# Substitutions in a nanobody against a head decoration protein

The target was a head decoration protein from Fusobacteriaceae: MASFERKSYTQERGIKRIQGDMKVVLGKEEVTLETYTALAQSKTDGKFYKYVPGDADKGIIIGLYTGDKIVLTAAGKDVLGTITTQAIVGKEDIKGIDFGTDFTAITQLKQSGIIIVDTIDGTEEA

The starting nanobody was: EVQLVESGGGLVQPGGSLRLSCAASGVTGETVLMGWFRQAPGKGREFVATHLSFGGDDRTNYADSVKGRFTISRDNAGNSVYLQMNSLRAEDTAVYYCLFGVLEDSKTGELDDYWGQGTQVTVSS

Structure prediction before any mutation:
């Protein structure tokens, strides 16, 4: 069996695939990051923070957080983390985006190399 | 005890160059983040450049105001970081601070921040 990823974009059953991790520094803030929370890179310090739509500093999505759930505090420490900029994920699995009000987020994710699919197969239940 | 000592500041004419150095001692963890920040009189501290090095991945990042003019680099041992500043302008006048982010415990991923005391850069005719 080949180890290559089959690039079939007709598979819309919520198949998740993460290709590659990029190491980043998560900055201090009062936030809980769930896996696949959208992150932005701050123009002020170059560190990564939860995406804030329209924000001058943290308003451009770079990727999705790929670590375990983590609680960050403004009084805490910076933390090494990972993000992906290449993934196929279900829209409902992405955290930190209100797709009903943030009309730029899907375009930003696609420009980062993240393909969003709808999860329509109930047989994926845990 | 971790100590960071900046050097290389001074007075220079517009268009000139300076090279800042920051040497760390007493570091026992892995230095994964190195950076330069600056603070002009009456202003807040401003990001200038960072270098992230972890797991074979090296990345640099620059403030828009210094891109193409400043270059961050480090020595192979990871105990010194440098900032080459070319084409200096009056607005580059500030106290420059180095930052080391040190990974003390790989299980948590938490970085301890260490700051230098600063070195003055003055760009004036």
């Amino acid at each position: 069996m080949a180890s290559f990823e089959r690039k079939s974009y007709t598979q819309e059953r919520g198949i998740k695939r993460i290709q590659g991790d990029m190491k980043v520094v998560l900055g201090k803030e009062e936030v809980t990051l769930e896996t696949y929370t959208a992150l932005a890179q701050s123009k002020t310090d170059g560190k990564f923070y939860k995406y804030v739509p329209g924000d001058a500093d943290k308003g451009i999505i770079i990727g999705l957080y790929t670590g375990d759930k983590i609680v960050l505090t403004a009084a805490g420490k910076d933390v090494l983390g990972t993000i992906t900029t290449q993934a196929i994920v279900g829209k409902e699995d992405i955290k930190g985006i209100d797709f009903g009000t943030d009309f730029t987020a899907i375009t930003q994710l696609k420009q980062s190399g993240i393909i969003i699919v709808d999860t329509i197969d109930g047989t994926e239940e845990a | 005890e971790v100590q960071l000592v900046e050097s290389g500041g001074g007075l220079v004419q517009p268009g000139g160059s300076l090279r800042l150095s920051c040497a760390a001692s007493g570091v026992t963890g892995e230095t994964v983040l190195m950076g330069w920040f600056r603070q002009a009189p009456g202003k807040g501290r401003e990001f200038v450049a960072t270098h992230l090095s972890f797991g074979g991945d090296d990345r640099t990042n620059y403030a828009d105001s210094v891109k193409g003019r400043f270059t961050i680099s480090r020595d192979n041992a990871g105990n010194s970081v440098y900032l080459q500043m070319n084409s200096l302008r009056a607005e580059d006048t500030a106290v420059y601070y180095c930052l080391f982010g040190v990974l003390e415990d790989s299980k948590t991923g938490e970085l301890d921040d260490y700051w230098g005391q600063g070195t003055q850069v003055t760009v004036s005719s």

The site spanned the target's M22–V25 strand, its K43–K47 segment and its K77–L80 stretch. In the starting model, the nanobody's CDR2 lay against target M22 and K23, its framework phenylalanines rested around target D45, and CDR3 hydrogen-bonded to the backbone of target D78 and L80. Numbering is sequential along each chain, with no antibody scheme applied.

All structures and binding outcomes here were computed, and none was measured. Each mutant was built on the baseline, the best design up to that point, and compared with it.

## L52I and L103K

Nanobody L52, in CDR2, packed against target K23, while L103, in CDR3, made no consistent contact. The double mutant was predicted to bind worse. It could not be placed reliably on the target, so the effect of branching at 52 could not be separated from that of charge at 103.

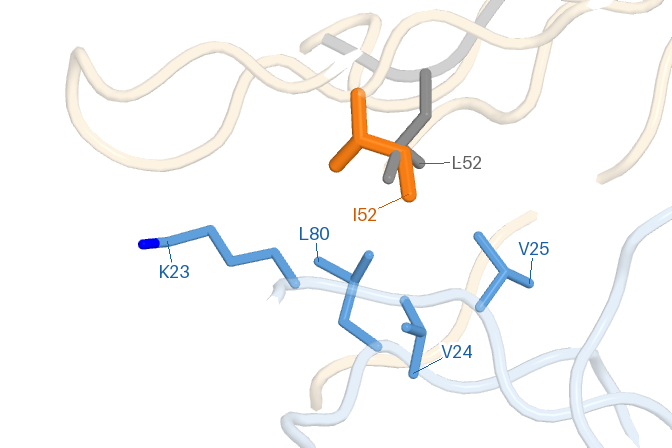
L52I near target K23, V24, V25 and L80, with the old side chain gray, the new one orange and target residues blue. In every panel, a dashed line is a polar contact in that particular model; the text counts only contacts that most of the models share.

## L111F

In CDR3, L111 lay against target V25 and D78 and shared a backbone hydrogen bond with D78. Phenylalanine here was computed to be strongly unfavorable. No dependable pose emerged, perhaps because a rigid ring could not fit where the two backbones met.

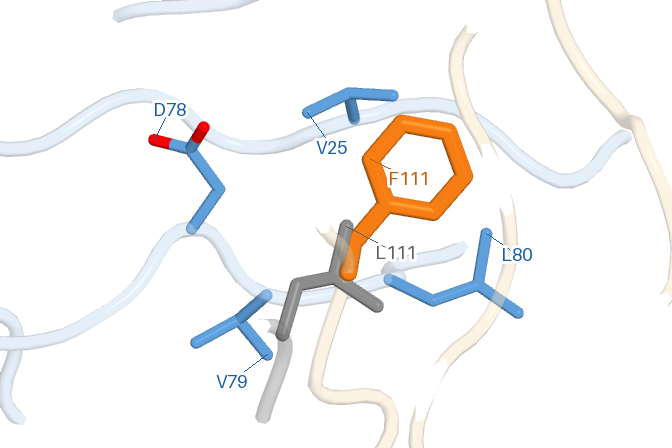
L111F with target V25, D78, V79 and L80.

## R59E and L111D

This mutant put acids in place of L111 and of CDR2's R59, which packed on target M22 and hydrogen-bonded to the K23 backbone. Predicted binding was far worse, and the pose was uncertain. Glutamate cannot donate hydrogen bonds as arginine does, and aspartate would sit beside the target's acidic D78; either could have been responsible.

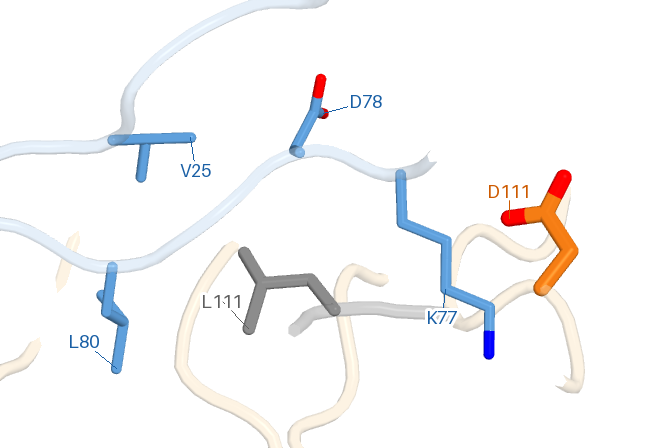
L111D laid onto the earlier design's pose, with target V25, K77, D78 and L80.

## D57W

D57, in CDR2, only grazed target K23. The tryptophan mutant was predicted to bind worse. Its ring did pack on K23, but nanobody R59 lost its hydrogen bond to that residue's backbone, suggesting that the added bulk displaced a more useful interaction.

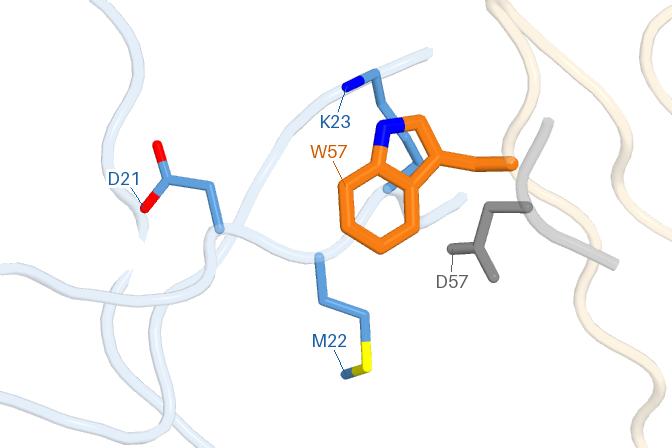
D57W with target D21, M22 and K23.

## F54M and G109P

CDR2's F54 touched target K23 and L80, and CDR3's G109 made a backbone hydrogen bond with L80. Together the substitutions were computed to be unfavorable. Methionine kept the same partners, and proline retained the bond while packing on target V79 and L80. However, nanobody L52 and R59 lost their contacts with K23, so CDR2 may have shifted.

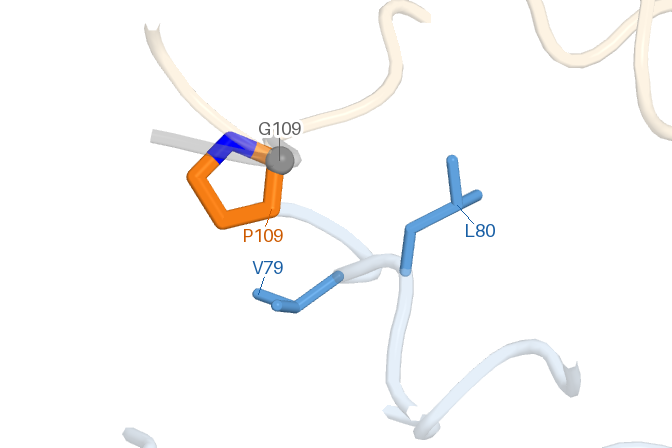
G109P with target V79 and L80.

## G56S

G56, in CDR2, had no stable contact with the target. With serine there, the nanobody was predicted to bind better, and this became the baseline. Serine made no stable contact either, but neighboring D57 now packed on target M22 and K23 and hydrogen-bonded to the K23 backbone. Serine allows fewer backbone conformations than glycine and may have settled the loop into a useful shape.

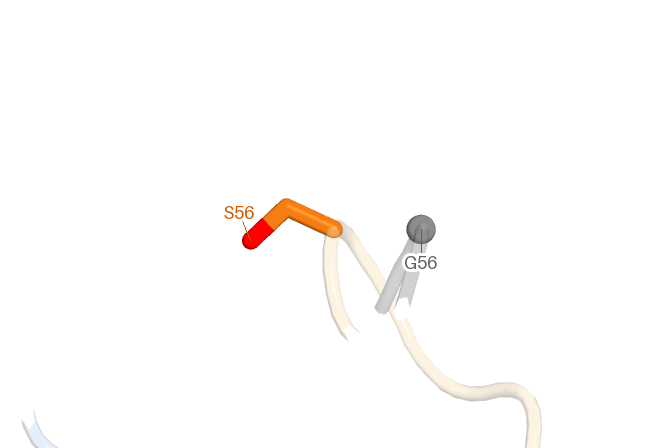
G56S, with no target residue close enough to be drawn.

## G109L and L111V

These substitutions altered the CDR3 residues bonded to the backbone of target L80 and D78, respectively. The pair was computed to be unfavorable. Both bonds survived, and nanobody D57 and D113 gained salt bridges to target K23 and K47. But the shorter V111 no longer reached target V25, nanobody F47 left target T44 and D45, and D57 left M22. The lost packing apparently outweighed the new charge pairs.

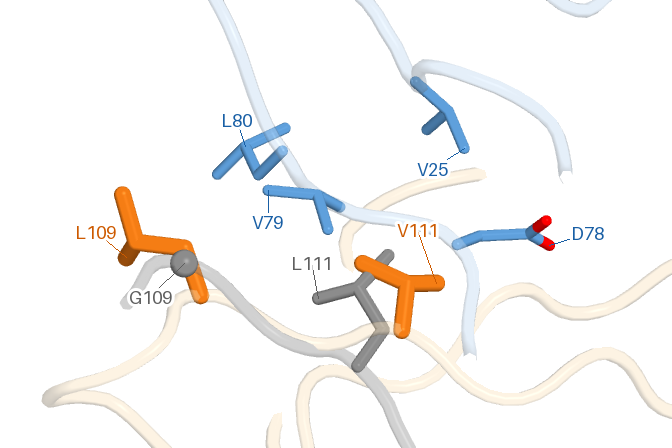
L111V and G109L with target V25, D78, V79 and L80.

## F54L

Here F54, lying against target K23 and L80, was replaced on its own. The leucine mutant was predicted to bind far worse. Leucine touched the same residues, yet nanobody D57 lost its packing on M22 and its bond to the K23 backbone. The aromatic ring may have helped position the rest of CDR2.

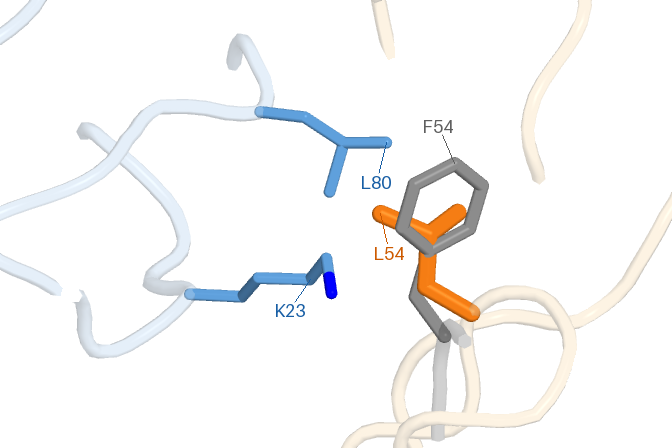
F54L with target K23 and L80.

## D57G and T108R

In the baseline, D57 engaged target M22 and K23, whereas CDR3's T108 just brushed V79. This combination was computed to be highly unfavorable and gave no trustworthy pose. Glycine removed the aspartate side chain and could have loosened CDR2, though the arginine may also have contributed.

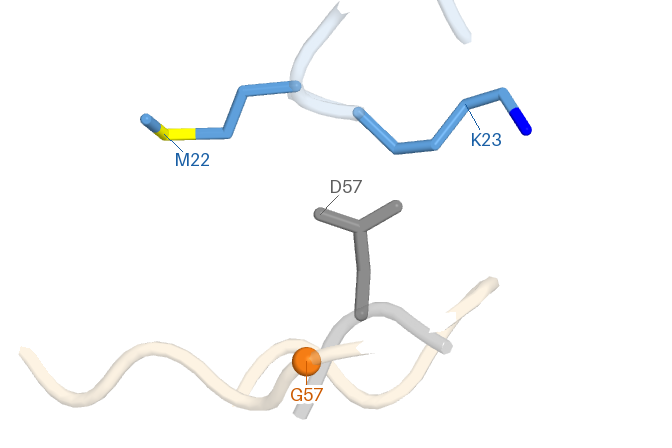
D57G with target M22 and K23.

## L103P and G109P

Prolines replaced L103, which lightly touched target L80, and G109, which bonded to its backbone. The prediction was for much worse binding, with no well-defined placement. Proline at 109 had allowed a pose earlier, so the proline at 103, or the two together, may have constrained CDR3 too much.

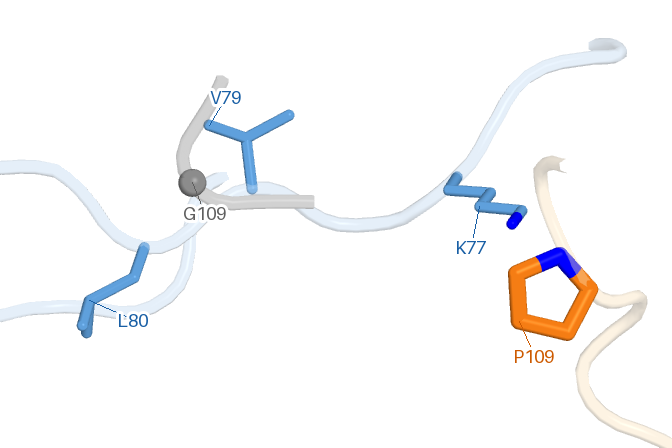
G109P laid onto the earlier design's pose, with target K77, V79 and L80.

## R59Q and L111N

Neutral amides replaced R59, beside target M22 and K23, and L111, beside V25 and D78. They were computed to be very unfavorable, and the complex could not be modelled with confidence. Since acids had fared similarly, added negative charge was probably not the whole explanation; the reach of arginine or the hydrophobic surface of leucine may have been needed.

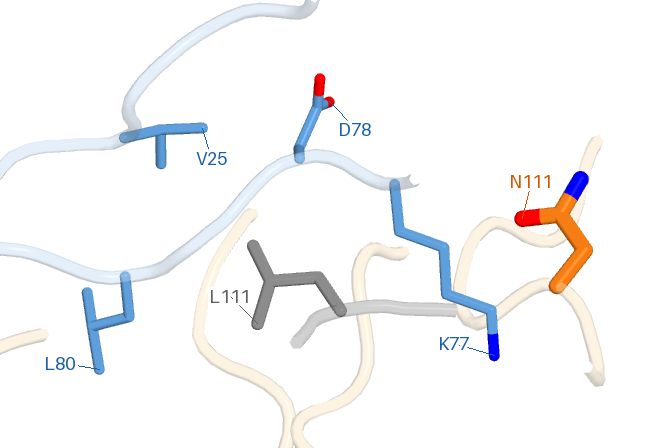
L111N laid onto the earlier design's pose, with target V25, K77, D78 and L80.

## V32Y

V32, in CDR1, rested on target L80. Tyrosine left predicted binding essentially unchanged, and the baseline stayed. The ring also packed on L80, and nanobody F54 and L111 gained contacts with target V24 and L80, respectively. Meanwhile, nanobody L33 and L52 came away from the K23–V25 strand, so gains and losses seemed to cancel.

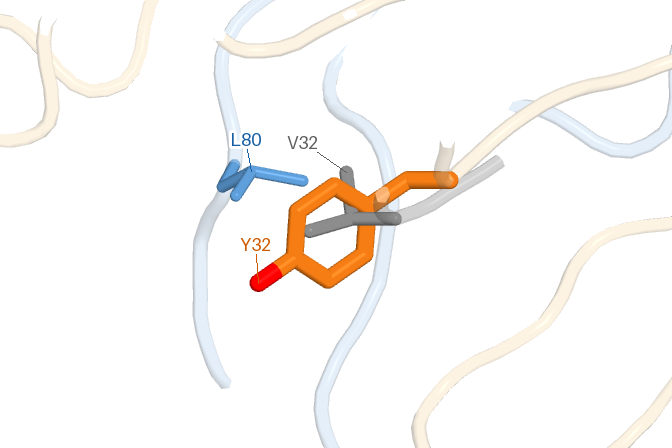
V32Y with target L80.

## D57W and E110Y

Aromatic residues replaced D57, on target M22 and K23, and CDR3's E110, which packed against K77. This mutant was predicted to bind much worse and had no reliable pose. Each substitution removed an acid beside a target lysine, and D57 now had more contacts to lose than before G56S, but their separate effects were unresolved.

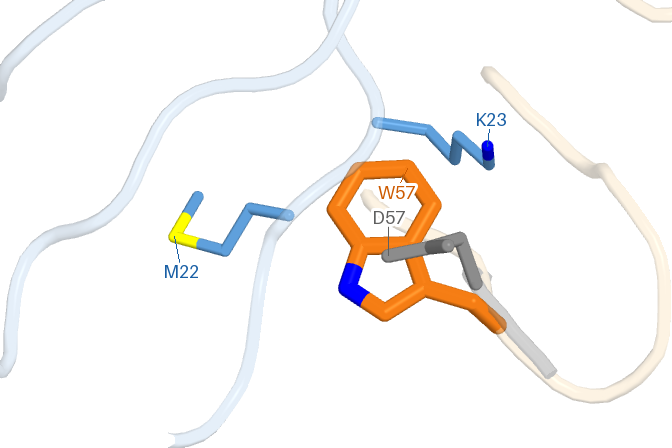
D57W with target M22 and K23.

## F54S

A small polar residue took the place of F54 between target K23 and L80. It was computed to be unfavorable. Serine touched K23 but not L80, and nanobody D57 lost its hold on M22 and K23, again suggesting that the ring supported the loop. The contacts did not explain why serine cost less than leucine.

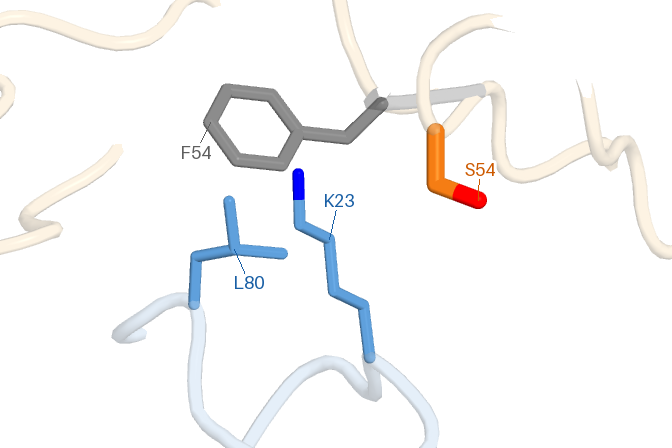
F54S with target K23 and L80.

## E30R and G101K

Neither E30 in CDR1 nor G101 in CDR3 contacted the target consistently. The two basic substitutions were computed to be favorable and joined G56S in the baseline. K101 packed on target V25 and formed a salt bridge with D78, despite the nearby positive charge of K47. Nanobody D57 gained a salt bridge with K23, and L111 gained packing on V79 and L80, while L33 lost V25 and D113 lost its salt bridge to target K28.

Lysine's hydrocarbon stem and charged tip plausibly suited a valine lying next to an aspartate. R30 made no steady contact, but neither substitution was tested alone, so the gain belonged to the pair.

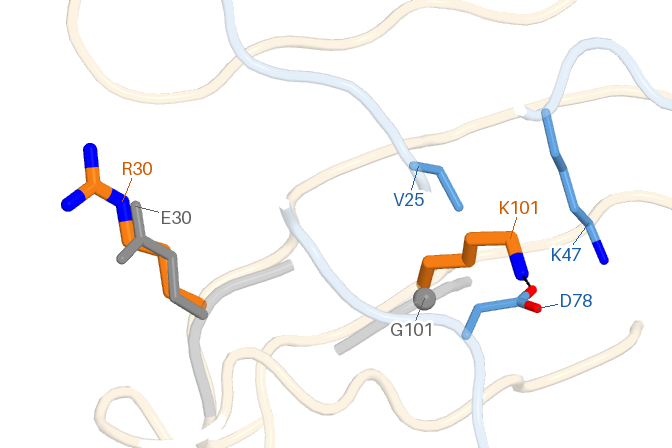
G101K and E30R with target V25, K47 and D78.

## L52F and E104W

L52 packed on target K23 and V24, and CDR3's E104 formed a salt bridge with K77. The mutant was predicted to bind worse. Phenylalanine extended its packing to target V25 and L80, but nanobody V32 lost L80 and tryptophan found no lasting partner. Crowding near L80 or the missing salt bridge could have offset the broader packing.

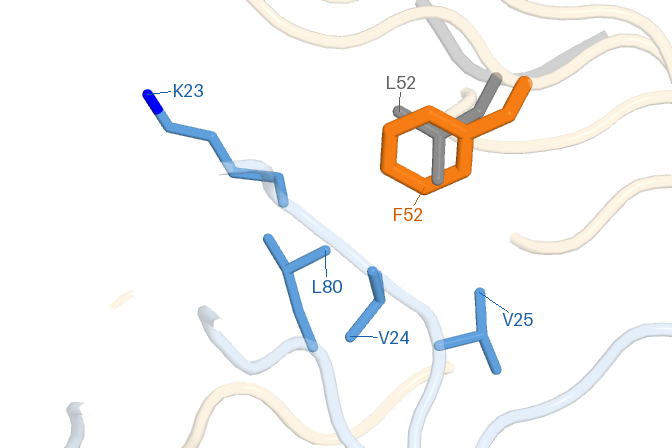
L52F with target K23, V24, V25 and L80.

## The best design

The best design carried E30R, G56S and G101K. It had a confidently modelled interface and was predicted to bind far better than the starting nanobody.

Its sequence was: EVQLVESGGGLVQPGGSLRLSCAASGVTGRTVLMGWFRQAPGKGREFVATHLSFGSDDRTNYADSVKGRFTISRDNAGNSVYLQMNSLRAEDTAVYYCLFKVLEDSKTGELDDYWGQGTQVTVSS

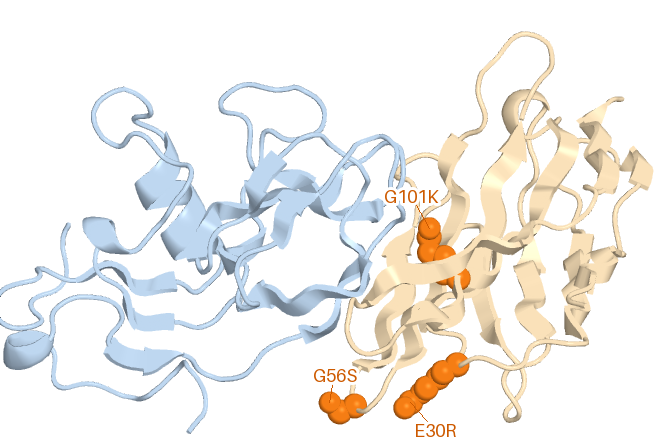
The whole final complex, with the target pale blue, the nanobody pale orange and the side chains that differ from the start as orange spheres.

## What this target wants from a binder

Along target M22–V24, the predictions favored a CDR2 with phenylalanine at 54, serine at 56 and aspartate at 57. Leucine at 52 and arginine at 59 completed that surface, although both were changed only alongside other residues.

At target K77–L80, they favored CDR3 backbone hydrogen bonds from positions 109 and 111, with leucine at 111 also covering V25. The best model met target K77 with acids at 104, 110 and 112, and D78 with lysine at 101, introduced together with arginine at 30. Nanobody F47 packed on target D45, and position 32 accepted valine or tyrosine against L80.

The predictions argued against replacing F54, or placing tryptophan at 57 or phenylalanine at 111. Paired substitutions also cautioned against small or polar residues at 111 and proline or leucine at 109. Extra packing at one position often came with lost contacts nearby, particularly around target K23.